The binder covered a largely helical surface of Speckle-type POZ protein (SPOP) and continued along the proline-rich, positively charged loop near the end of the target chain. It was a 71-residue minibinder with two helices. All structures and binding effects described here were computed, and none were measured.

Target sequence: MVKCFNLIVLFLICRQNRVEINDVEPEVFKEMMCFIYTDKAPNLDKMADDLLAAADKYALERLKVMCEDALCTSLSVENAAEILILADLHSADQLKTQAVDFINYHAAEVMETAGWKSMVASHPHLVAEAYRSLASAQCPFLGPPRKRLKQS

Starting binder sequence: NHMSEDEIEDERLLEIYYALSMASKGRAIYYQDLWEAYEKNSEDSKEAFKKFAKYADLHYLYLALMAEILN

Co-folded model of the target and the binder:
Amino acid sequence: MVKCFNLIVLFLICRQNRVEINDVEPEVFKEMMCFIYTDKAPNLDKMADDLLAAADKYALERLKVMCEDALCTSLSVENAAEILILADLHSADQLKTQAVDFINYHAAEVMETAGWKSMVASHPHLVAEAYRSLASAQCPFLGPPRKRLKQS
Amino acid sequence: NHMSEDEIEDERLLEIYYALSMASKGRAIYYQDLWEAYEKNSEDSKEAFKKFAKYADLHYLYLALMAEILN
């Protein structure tokens, strides 16, 4: 009975959006409608960022999680700051946590990117959140890390 | 097990960068707390954020230097 739930969501979207549906690009709206009718989003990977925004706006939580998973898989040094901003904007908490962890694991490389430098200027709170996550993970009682002895 | 001269130097550098990372962390946290306590967009808030960012960048730098040695 998956289709019954999706039809209820469609009714609520139509009622809610009699005036506002124009804020979503036609290709994104078509993918969202495909999900509502079929429970599948075959073009999700091509538009995961725009579809995340639509899923958040229209409270399509399963679709939102699918978009978060796709964006998490696509995390790279070059896009991590952009994805963190996107996750924060749309309250995608799991994606936000993964983006912060990725940034802090690859910090030397990420800090050299234009996306990170732009985020320092535009979103200082996200810089602070990422830093606090890094700082809380560094335990002073463990002392300096040790280089592993290599066997030859 | 004998440590090579390079391995001894690596351990010395790891100790130095760790100490610098902990000092930078303490200062970054101090200025982050000031930034959050000051009135938003005040001159004190902006100055605190600049100092926070400086010491956060140093903390990231020292961690990256340690990671390079550990790799």

Each round edited the binder and compared the variant with the parent sequence, meaning the best design up to that point.

## Round 1

Leu70→Tyr changed the end of the binder's second helix, where leucine lay against target Pro145 and Lys147. Computationally, the variant bound very unfavorably compared with the parent sequence and was dropped. It had no reliable placement on the target, so new contacts could not be read. A longer, rigid ring may have fitted this part of the loop less well than leucine.

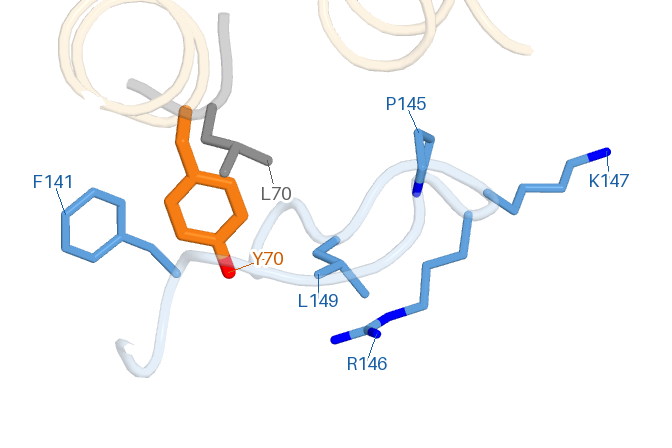
Leu70→Tyr beside target Pro145, Arg146 and Lys147, with the old side chain in gray, the new one in orange and target residues in blue. Here and below, any dashes link polar atoms that lie close in one sampled model; the discussion ignores those that don't recur across predictions.

## Round 2

Tyr18→Phe + Ser21→Tyr altered the first helix. Tyr18 had rested on target Gly143 and Pro144, and Ser21 had hydrogen-bonded to target Gln138. The pair was predicted to weaken affinity sharply and was not kept. The complex could not be modelled with confidence. The lost hydroxyl at 18 or the added bulk at 21 could have been responsible.

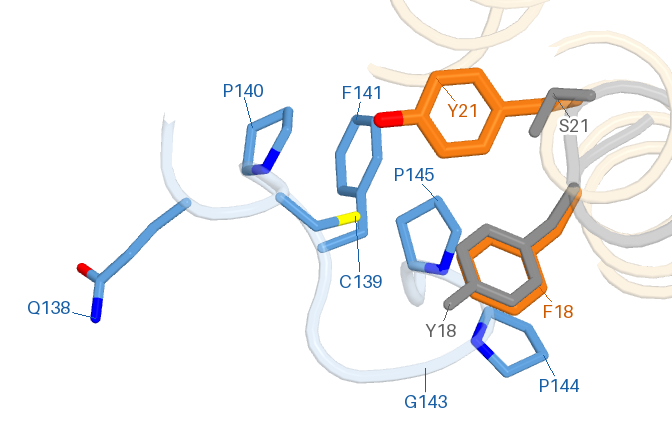
Tyr18→Phe + Ser21→Tyr along the target loop from Gln138 to Pro145.

## Round 3

Ala28→Val + Leu63→Gln touched both helices, replacing residues that met target Tyr131 and Leu134, respectively. This variant was predicted to bind far less avidly than the parent sequence, which stayed in place. No dependable binding mode emerged. Branched valine may have crowded the tyrosine, or polar glutamine may have been a poor partner for the leucine.

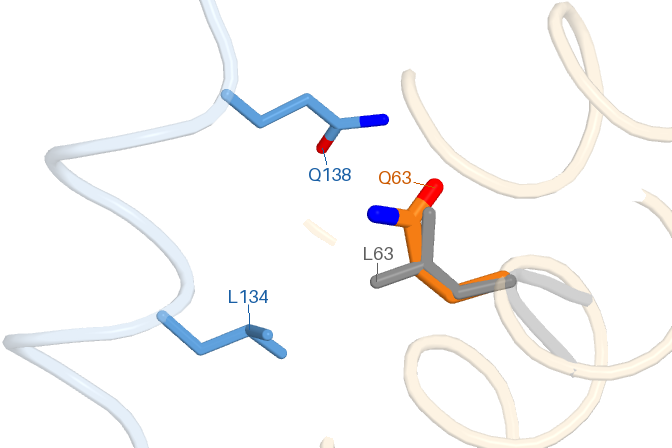
Leu63→Gln near target Leu134 and Gln138, with the variant overlaid on the parent's pose.

## Round 4

The edits were Leu14→Ala + Ser21→Asn + Ala28→Asp + His59→Phe. On the target, Leu14 had touched Pro145, Ser21 had bonded to Gln138, and Ala28 had met Tyr131. His59, in the second helix, had lain against Tyr131 and hydrogen-bonded to both it and Gln138.

Binding was expected to fall steeply relative to the parent sequence, and the variant was discarded. Its position on the target was uncertain. Placing a charge beside an aromatic ring and removing histidine's hydrogen-bonding nitrogens were both plausible costs, but neither was isolated.

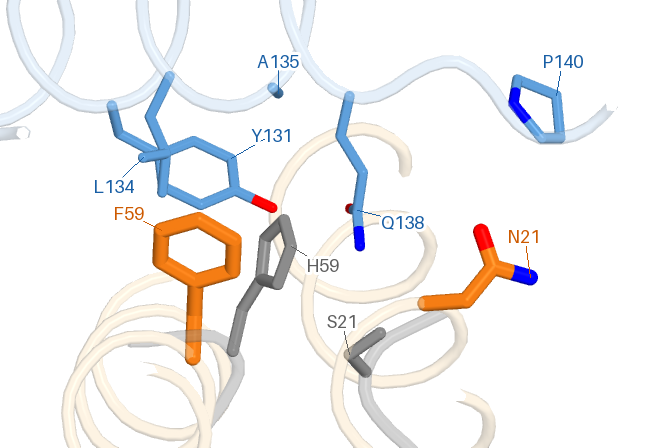
His59→Phe and Ser21→Asn, overlaid on the parent's pose, near target Tyr131, Leu134 and Gln138.

## Round 5

Trp35→Tyr replaced a first-helix residue that covered target Pro124, His125 and Ala128. In the prediction, the variant engaged the target less strongly than the parent sequence did, so tryptophan stayed. Although no trustworthy pose was available, the smaller, more polar ring probably covered this patch less fully.

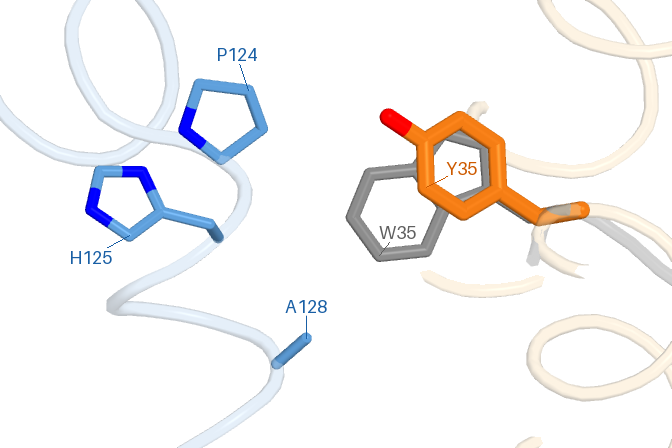
Trp35→Tyr, overlaid on the parent's pose, with target Pro124, His125 and Ala128.

## Round 6

Tyr18→Gly + Trp35→Phe changed the rings that rested on target Gly143 and Pro144 and on the target patch around Pro124. The computed binding compared very unfavorably with that of the parent sequence, and neither edit was retained. The binder found no well-defined position. Phenylalanine, like tyrosine, offered less surface than tryptophan, while glycine removed a side chain altogether and may have loosened the helix.

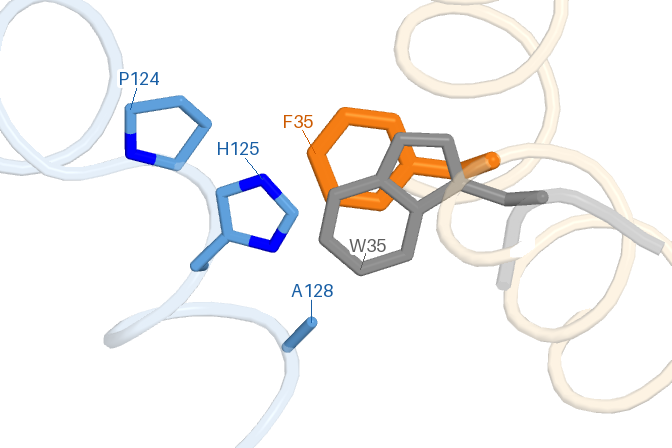
Trp35→Phe beside target Pro124, His125 and Ala128.

## Round 7

Ala53→Tyr changed a second-helix residue that had no steady contact with the target. The edit was predicted to improve affinity greatly, and the variant became the parent sequence.

Tyr53 hydrogen-bonded to target Trp116 and settled against target Val120 and Val127. It apparently reached a hydrophobic patch that alanine was too short to use. Tyrosine suited the site chemically, offering a ring to the valines and a polar group to the tryptophan.

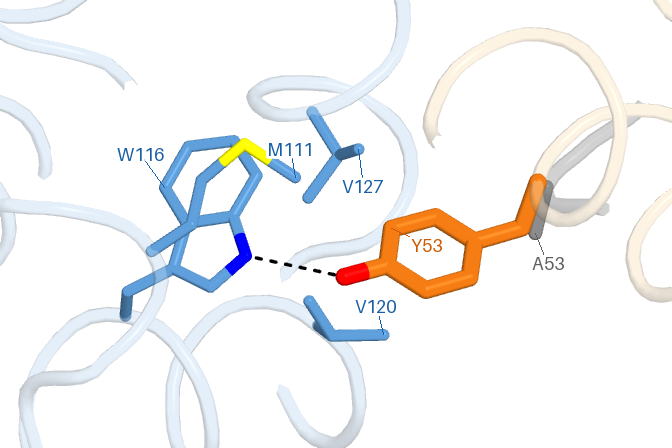
Ala53→Tyr among target Met111, Trp116, Val120 and Val127.

## Round 8

This round combined Glu11→Gln + Ser21→Ala + Phe49→Trp + Tyr60→Trp. In the first helix, Glu11 had formed a salt bridge with target Arg146, and Ser21 had bonded to target Gln138. In the second, Phe49 had touched target Val120 and Pro124. Tyr60 had hydrogen-bonded to target Asn104 while lying among Ala107, Met111, Tyr131 and Leu134.

The variant was predicted to bind more avidly than the parent sequence, and all four edits were carried forward. Trp60 kept the tyrosine's partners and added target Trp116 and Ala130, while Trp49 lay on target Pro124 and Val127. Gln11 leaned on target Arg146 and bonded to the backbone of Pro145 and Lys147. Ala21 had no lasting contact.

Elsewhere, binder Met3 and Glu7 reached target Leu149 and His59 reached target Leu134. Binder Lys25 lost its bond to the target's Gln138 backbone, and Trp35 left target His125. Fuller hydrophobic coverage was a plausible source of the gain, though no single edit could be credited.

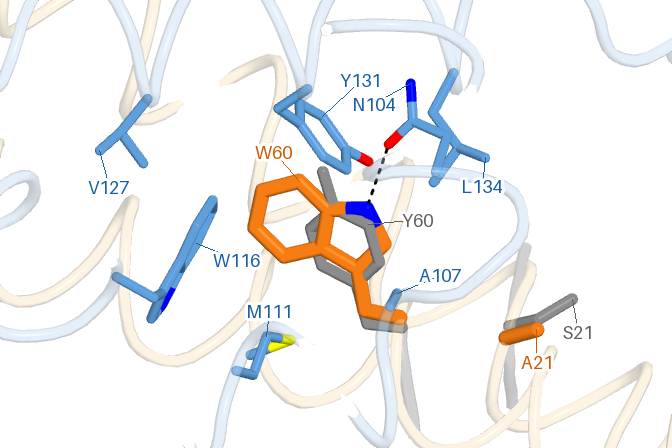
Tyr60→Trp and Ser21→Ala, with target residues including Asn104, Met111, Trp116, Tyr131 and Leu134.

## Round 9

The edits were Gln11→Glu + Glu15→Lys + Asp33→Ile + Tyr53→Pro. On the target, Gln11 had held the loop backbone, Glu15 had touched Pro144, Asp33 had paired with Arg132, and Tyr53 had occupied the patch by Trp116. Binding was expected to decrease greatly relative to the parent sequence, which was retained.

No credible complex was obtained. Proline removed the aromatic ring and probably distorted the second helix. Isoleucine could not form a salt bridge, and lysine brought positive charge toward an already basic loop. Any of these could have contributed.

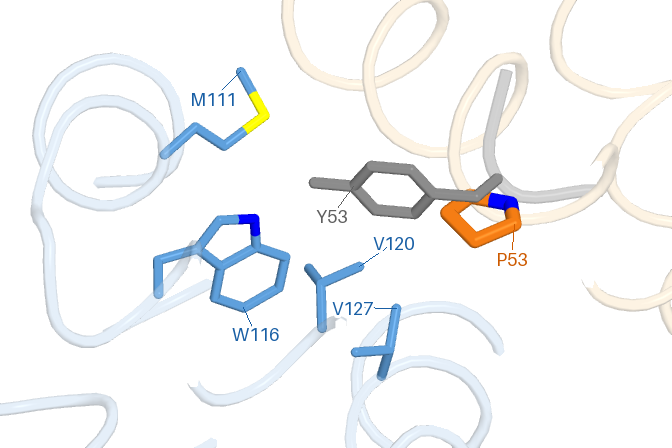
Tyr53→Pro near target Trp116, Val120 and Val127.

## Round 10

Next came Gln11→Glu + Gln32→Ala + Tyr53→Ala + Trp60→Arg. Gln11 had bonded to the target's loop backbone and first-helix Gln32 to the backbone of target Ala128. Tyr53 and Trp60 had covered the hydrophobic surface around target Trp116. As modelled, the variant engaged the target far less strongly than the parent sequence did, and it was set aside.

Glu11 and Ala53 made no steady contacts, and Ala32 only grazed target Arg132. Arg60 still touched target Ala107, Met111 and Trp116, but lost Asn104, Ala130, Tyr131 and Leu134. The binder also let go of target Leu149, and its His59 left target Leu134. Given round 7, undoing Tyr53 probably explained part of the drop, and charged arginine looked ill suited to this nonpolar surface.

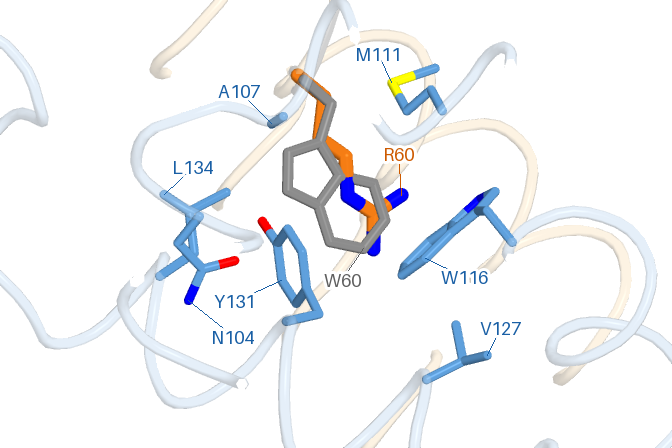
Trp60→Arg with target Ala107, Met111, Trp116, Tyr131 and Leu134.

## Round 11

The edits were Tyr18→Phe + Gln32→Arg + Tyr53→Gly + Ile69→Glu. Their predecessors' target partners were Gly143 and Pro144 for Tyr18, the Ala128 backbone for Gln32, and Trp116 and the nearby valines for Tyr53. Ile69 had bonded to target Lys147 through its own backbone.

Computationally, the variant bound much worse than the parent sequence and went no further. Its pose was too uncertain to interpret. Glycine gave up the ring at 53, and Arg32 may have been repelled by target Arg132. As in round 2, the effect of Tyr18→Phe could not be separated.

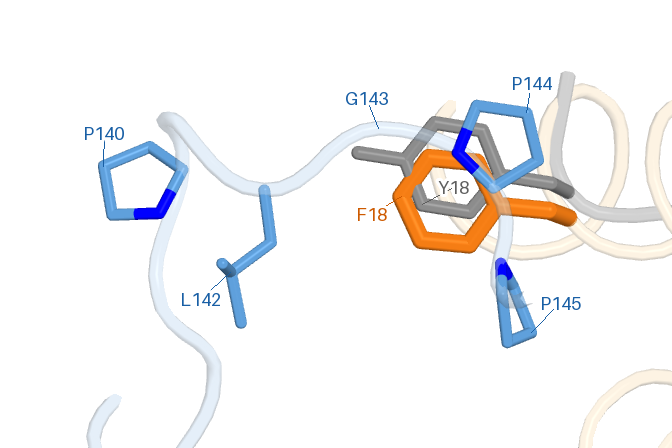
Tyr18→Phe, overlaid on the parent's pose, beside target Leu142, Gly143 and Pro144.

## Round 12

His59→Ala replaced a residue that hydrogen-bonded to target Tyr131 and nestled against both it and target Leu134. The edit was predicted to weaken affinity severely, so histidine stayed. The variant could not be placed reliably. Histidine probably mattered because it combined a flat ring with hydrogen bonding. Alanine offered neither, and the phenylalanine of round 4 offered only the ring.

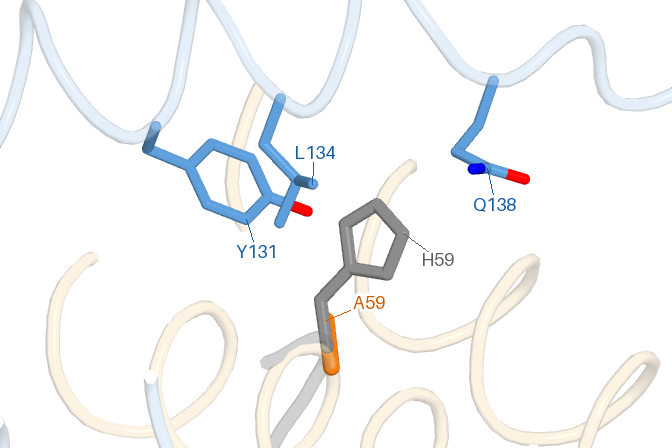
His59→Ala with target Tyr131, Leu134 and Gln138.

## Round 13

Gln32→Ile + Tyr55→Ser replaced the glutamine bonded to the backbone of target Ala128 and a second-helix tyrosine with no regular target partner. The variant was expected to bind about as well as the parent sequence and was not adopted.

Ile32 lay against target Ala128 and Arg132, while Ser55 stayed clear of the target. Binder Phe52 lost touch with target Ala128, and Trp60 with target Ala130. Nonpolar contact at 32 may have offset these losses and the missing hydrogen bond.

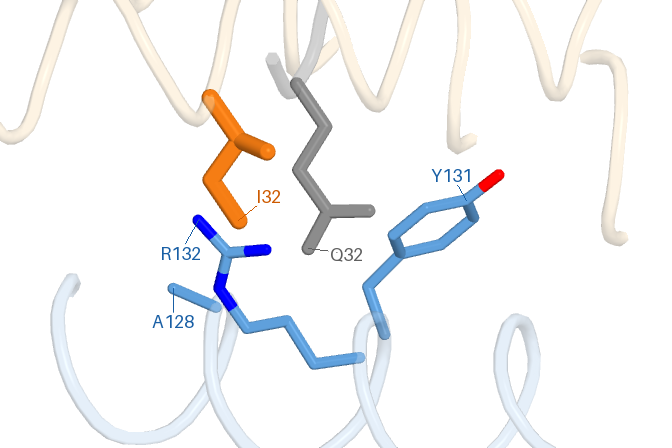
Gln32→Ile beside target Ala128, Tyr131 and Arg132.

## Round 14

Gln32→Val + Leu61→Arg changed the same glutamine, still bonded to target Ala128, and a second-helix leucine without a steady target contact. Binding was expected to increase relative to the parent sequence, and the variant took its place.

Val32 rested against target Arg132. Arg61 lay along target Met111 and formed a salt bridge with target Glu112. Binder Ile29 and Leu63 picked up target Ala135 and Gln138, respectively, while Glu7 left target Leu149 and Trp35 left target Ala128. Arginine's long chain and charged tip suited neighboring nonpolar and acidic residues, which could explain the gain, but it was not tested apart from Val32.

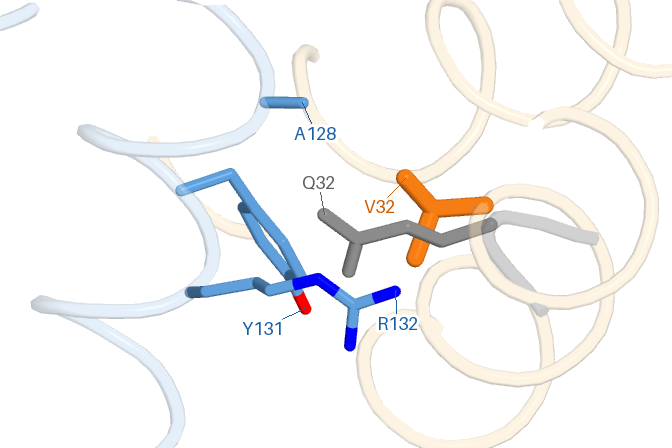
Gln32→Val beside target Ala128, Tyr131 and Arg132.

## Round 15

Leu14→Glu changed a first-helix residue that by then lay against target Lys147. In the model, the variant engaged the target about as strongly as the parent sequence did, and leucine was kept.

Glu14 touched target Pro145 without forming a salt bridge. Binder Glu15 and Tyr18 also reached that proline, and Leu63 reached target Leu142. Meanwhile, binder Asp10 lost its salt bridge to target Lys147, and Gln11 lost its bond to the Pro145 backbone. The loop seemed to trade one set of contacts for a comparable one.

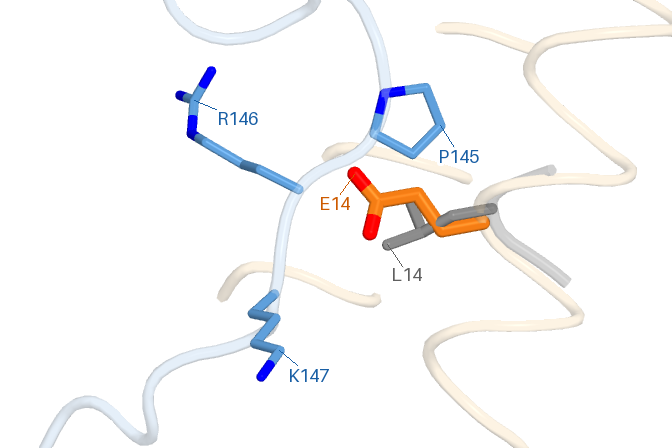
Leu14→Glu near target Pro145, Arg146 and Lys147.

## Round 16

In Gln11→Ile + Phe52→Met, the glutamine had touched target Arg146 and bonded to the backbone on either side of it. The second-helix phenylalanine had lain on target Ala128 and Tyr131. The computed binding compared unfavorably with that of the parent sequence, and the pair was rejected.

Neither new residue held a steady contact. Binder Asp10 and Leu14 also released target Lys147, although Trp35 regained target Ala128. Isoleucine's side chain could not hydrogen-bond, and methionine lacked a flat aromatic face, so either could have caused the decline.

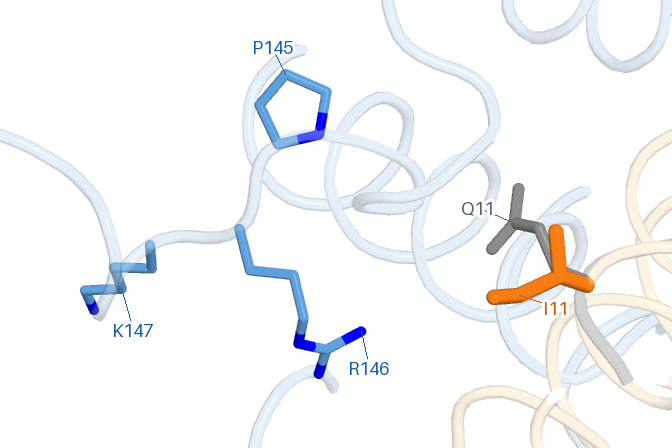
Gln11→Ile near target Pro145, Arg146 and Lys147.

## Round 17

Asn71→Gln changed the binder's C-terminal residue, which had no persistent target contact. The edit was predicted to leave affinity essentially as it was and was not taken up. Gln71 also stayed free of the target, as might be expected of a conservative swap at a chain end.

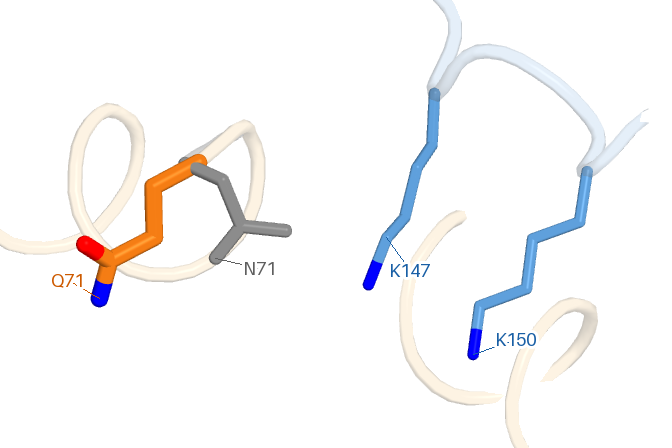
Asn71→Gln with target Lys147 and Lys150.

## Round 18

Met22→Leu changed a first-helix residue that only brushed target Gln138. The variant was predicted to bind about as well as the parent sequence, so methionine remained. Leu22 made no steady contact, and binder Leu63 lost touch with the same glutamine. Both contacts were probably peripheral.

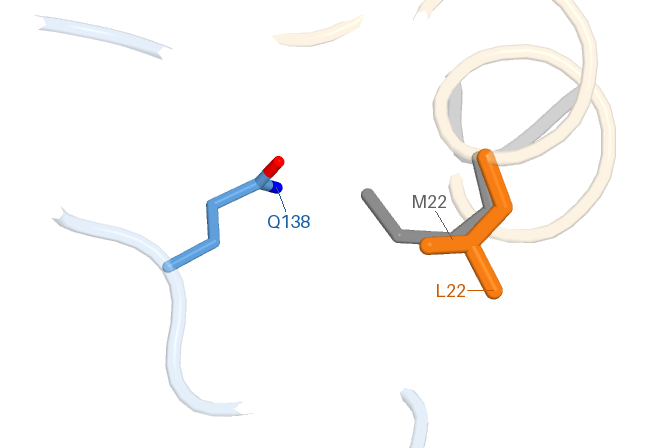
Met22→Leu near target Gln138.

## What the predictions favored

The best design was the round 14 variant, carrying Glu11→Gln + Ser21→Ala + Gln32→Val + Phe49→Trp + Ala53→Tyr + Tyr60→Trp + Leu61→Arg. It was predicted to bind far better than the starting binder, with a confidently modelled interface.

Final binder sequence: NHMSEDEIEDQRLLEIYYALAMASKGRAIYYVDLWEAYEKNSEDSKEAWKKFYKYADLHWRYLALMAEILN

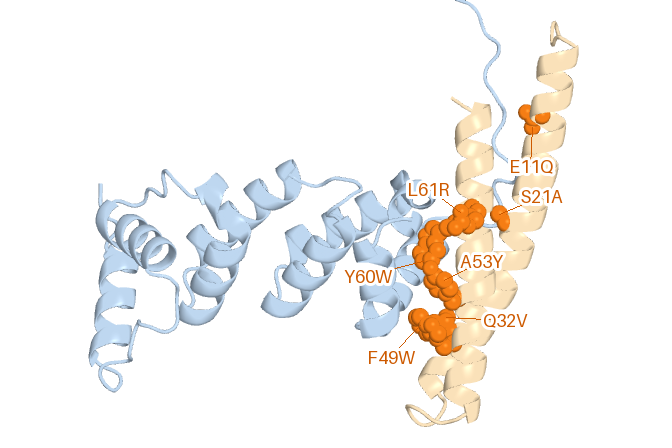
The final complex, with the target in pale blue, the binder in pale orange and side chains that differ from the start as orange spheres.

The predictions favored broad aromatic coverage of the target's helices. Single edits gave the clearest evidence: tyrosine at binder position 53 for target Trp116, Val120 and Val127, histidine at 59 for target Tyr131 and Leu134, and tryptophan at 35 for target Pro124. Binder Trp49, Phe52 and Trp60 extended that coverage, though they were tested only in combinations.

Around this core, the favored design matched the target's charges, with binder Arg61 facing Glu112 and binder Asp33 and Glu36 facing Arg132. Along the target loop, the predictions preferred leucine to tyrosine at binder position 70, and the best design used Gln11 for backbone hydrogen bonds. Binder positions 14, 22, 32, 55 and 71 tolerated at least some substitution.

The predictions argued against shrinking the side chains at binder positions 35, 53 and 59. Less directly, they also disfavored proline or glycine within the helices, and charged or polar groups in place of the nonpolar contacts at binder positions 28, 60 and 63.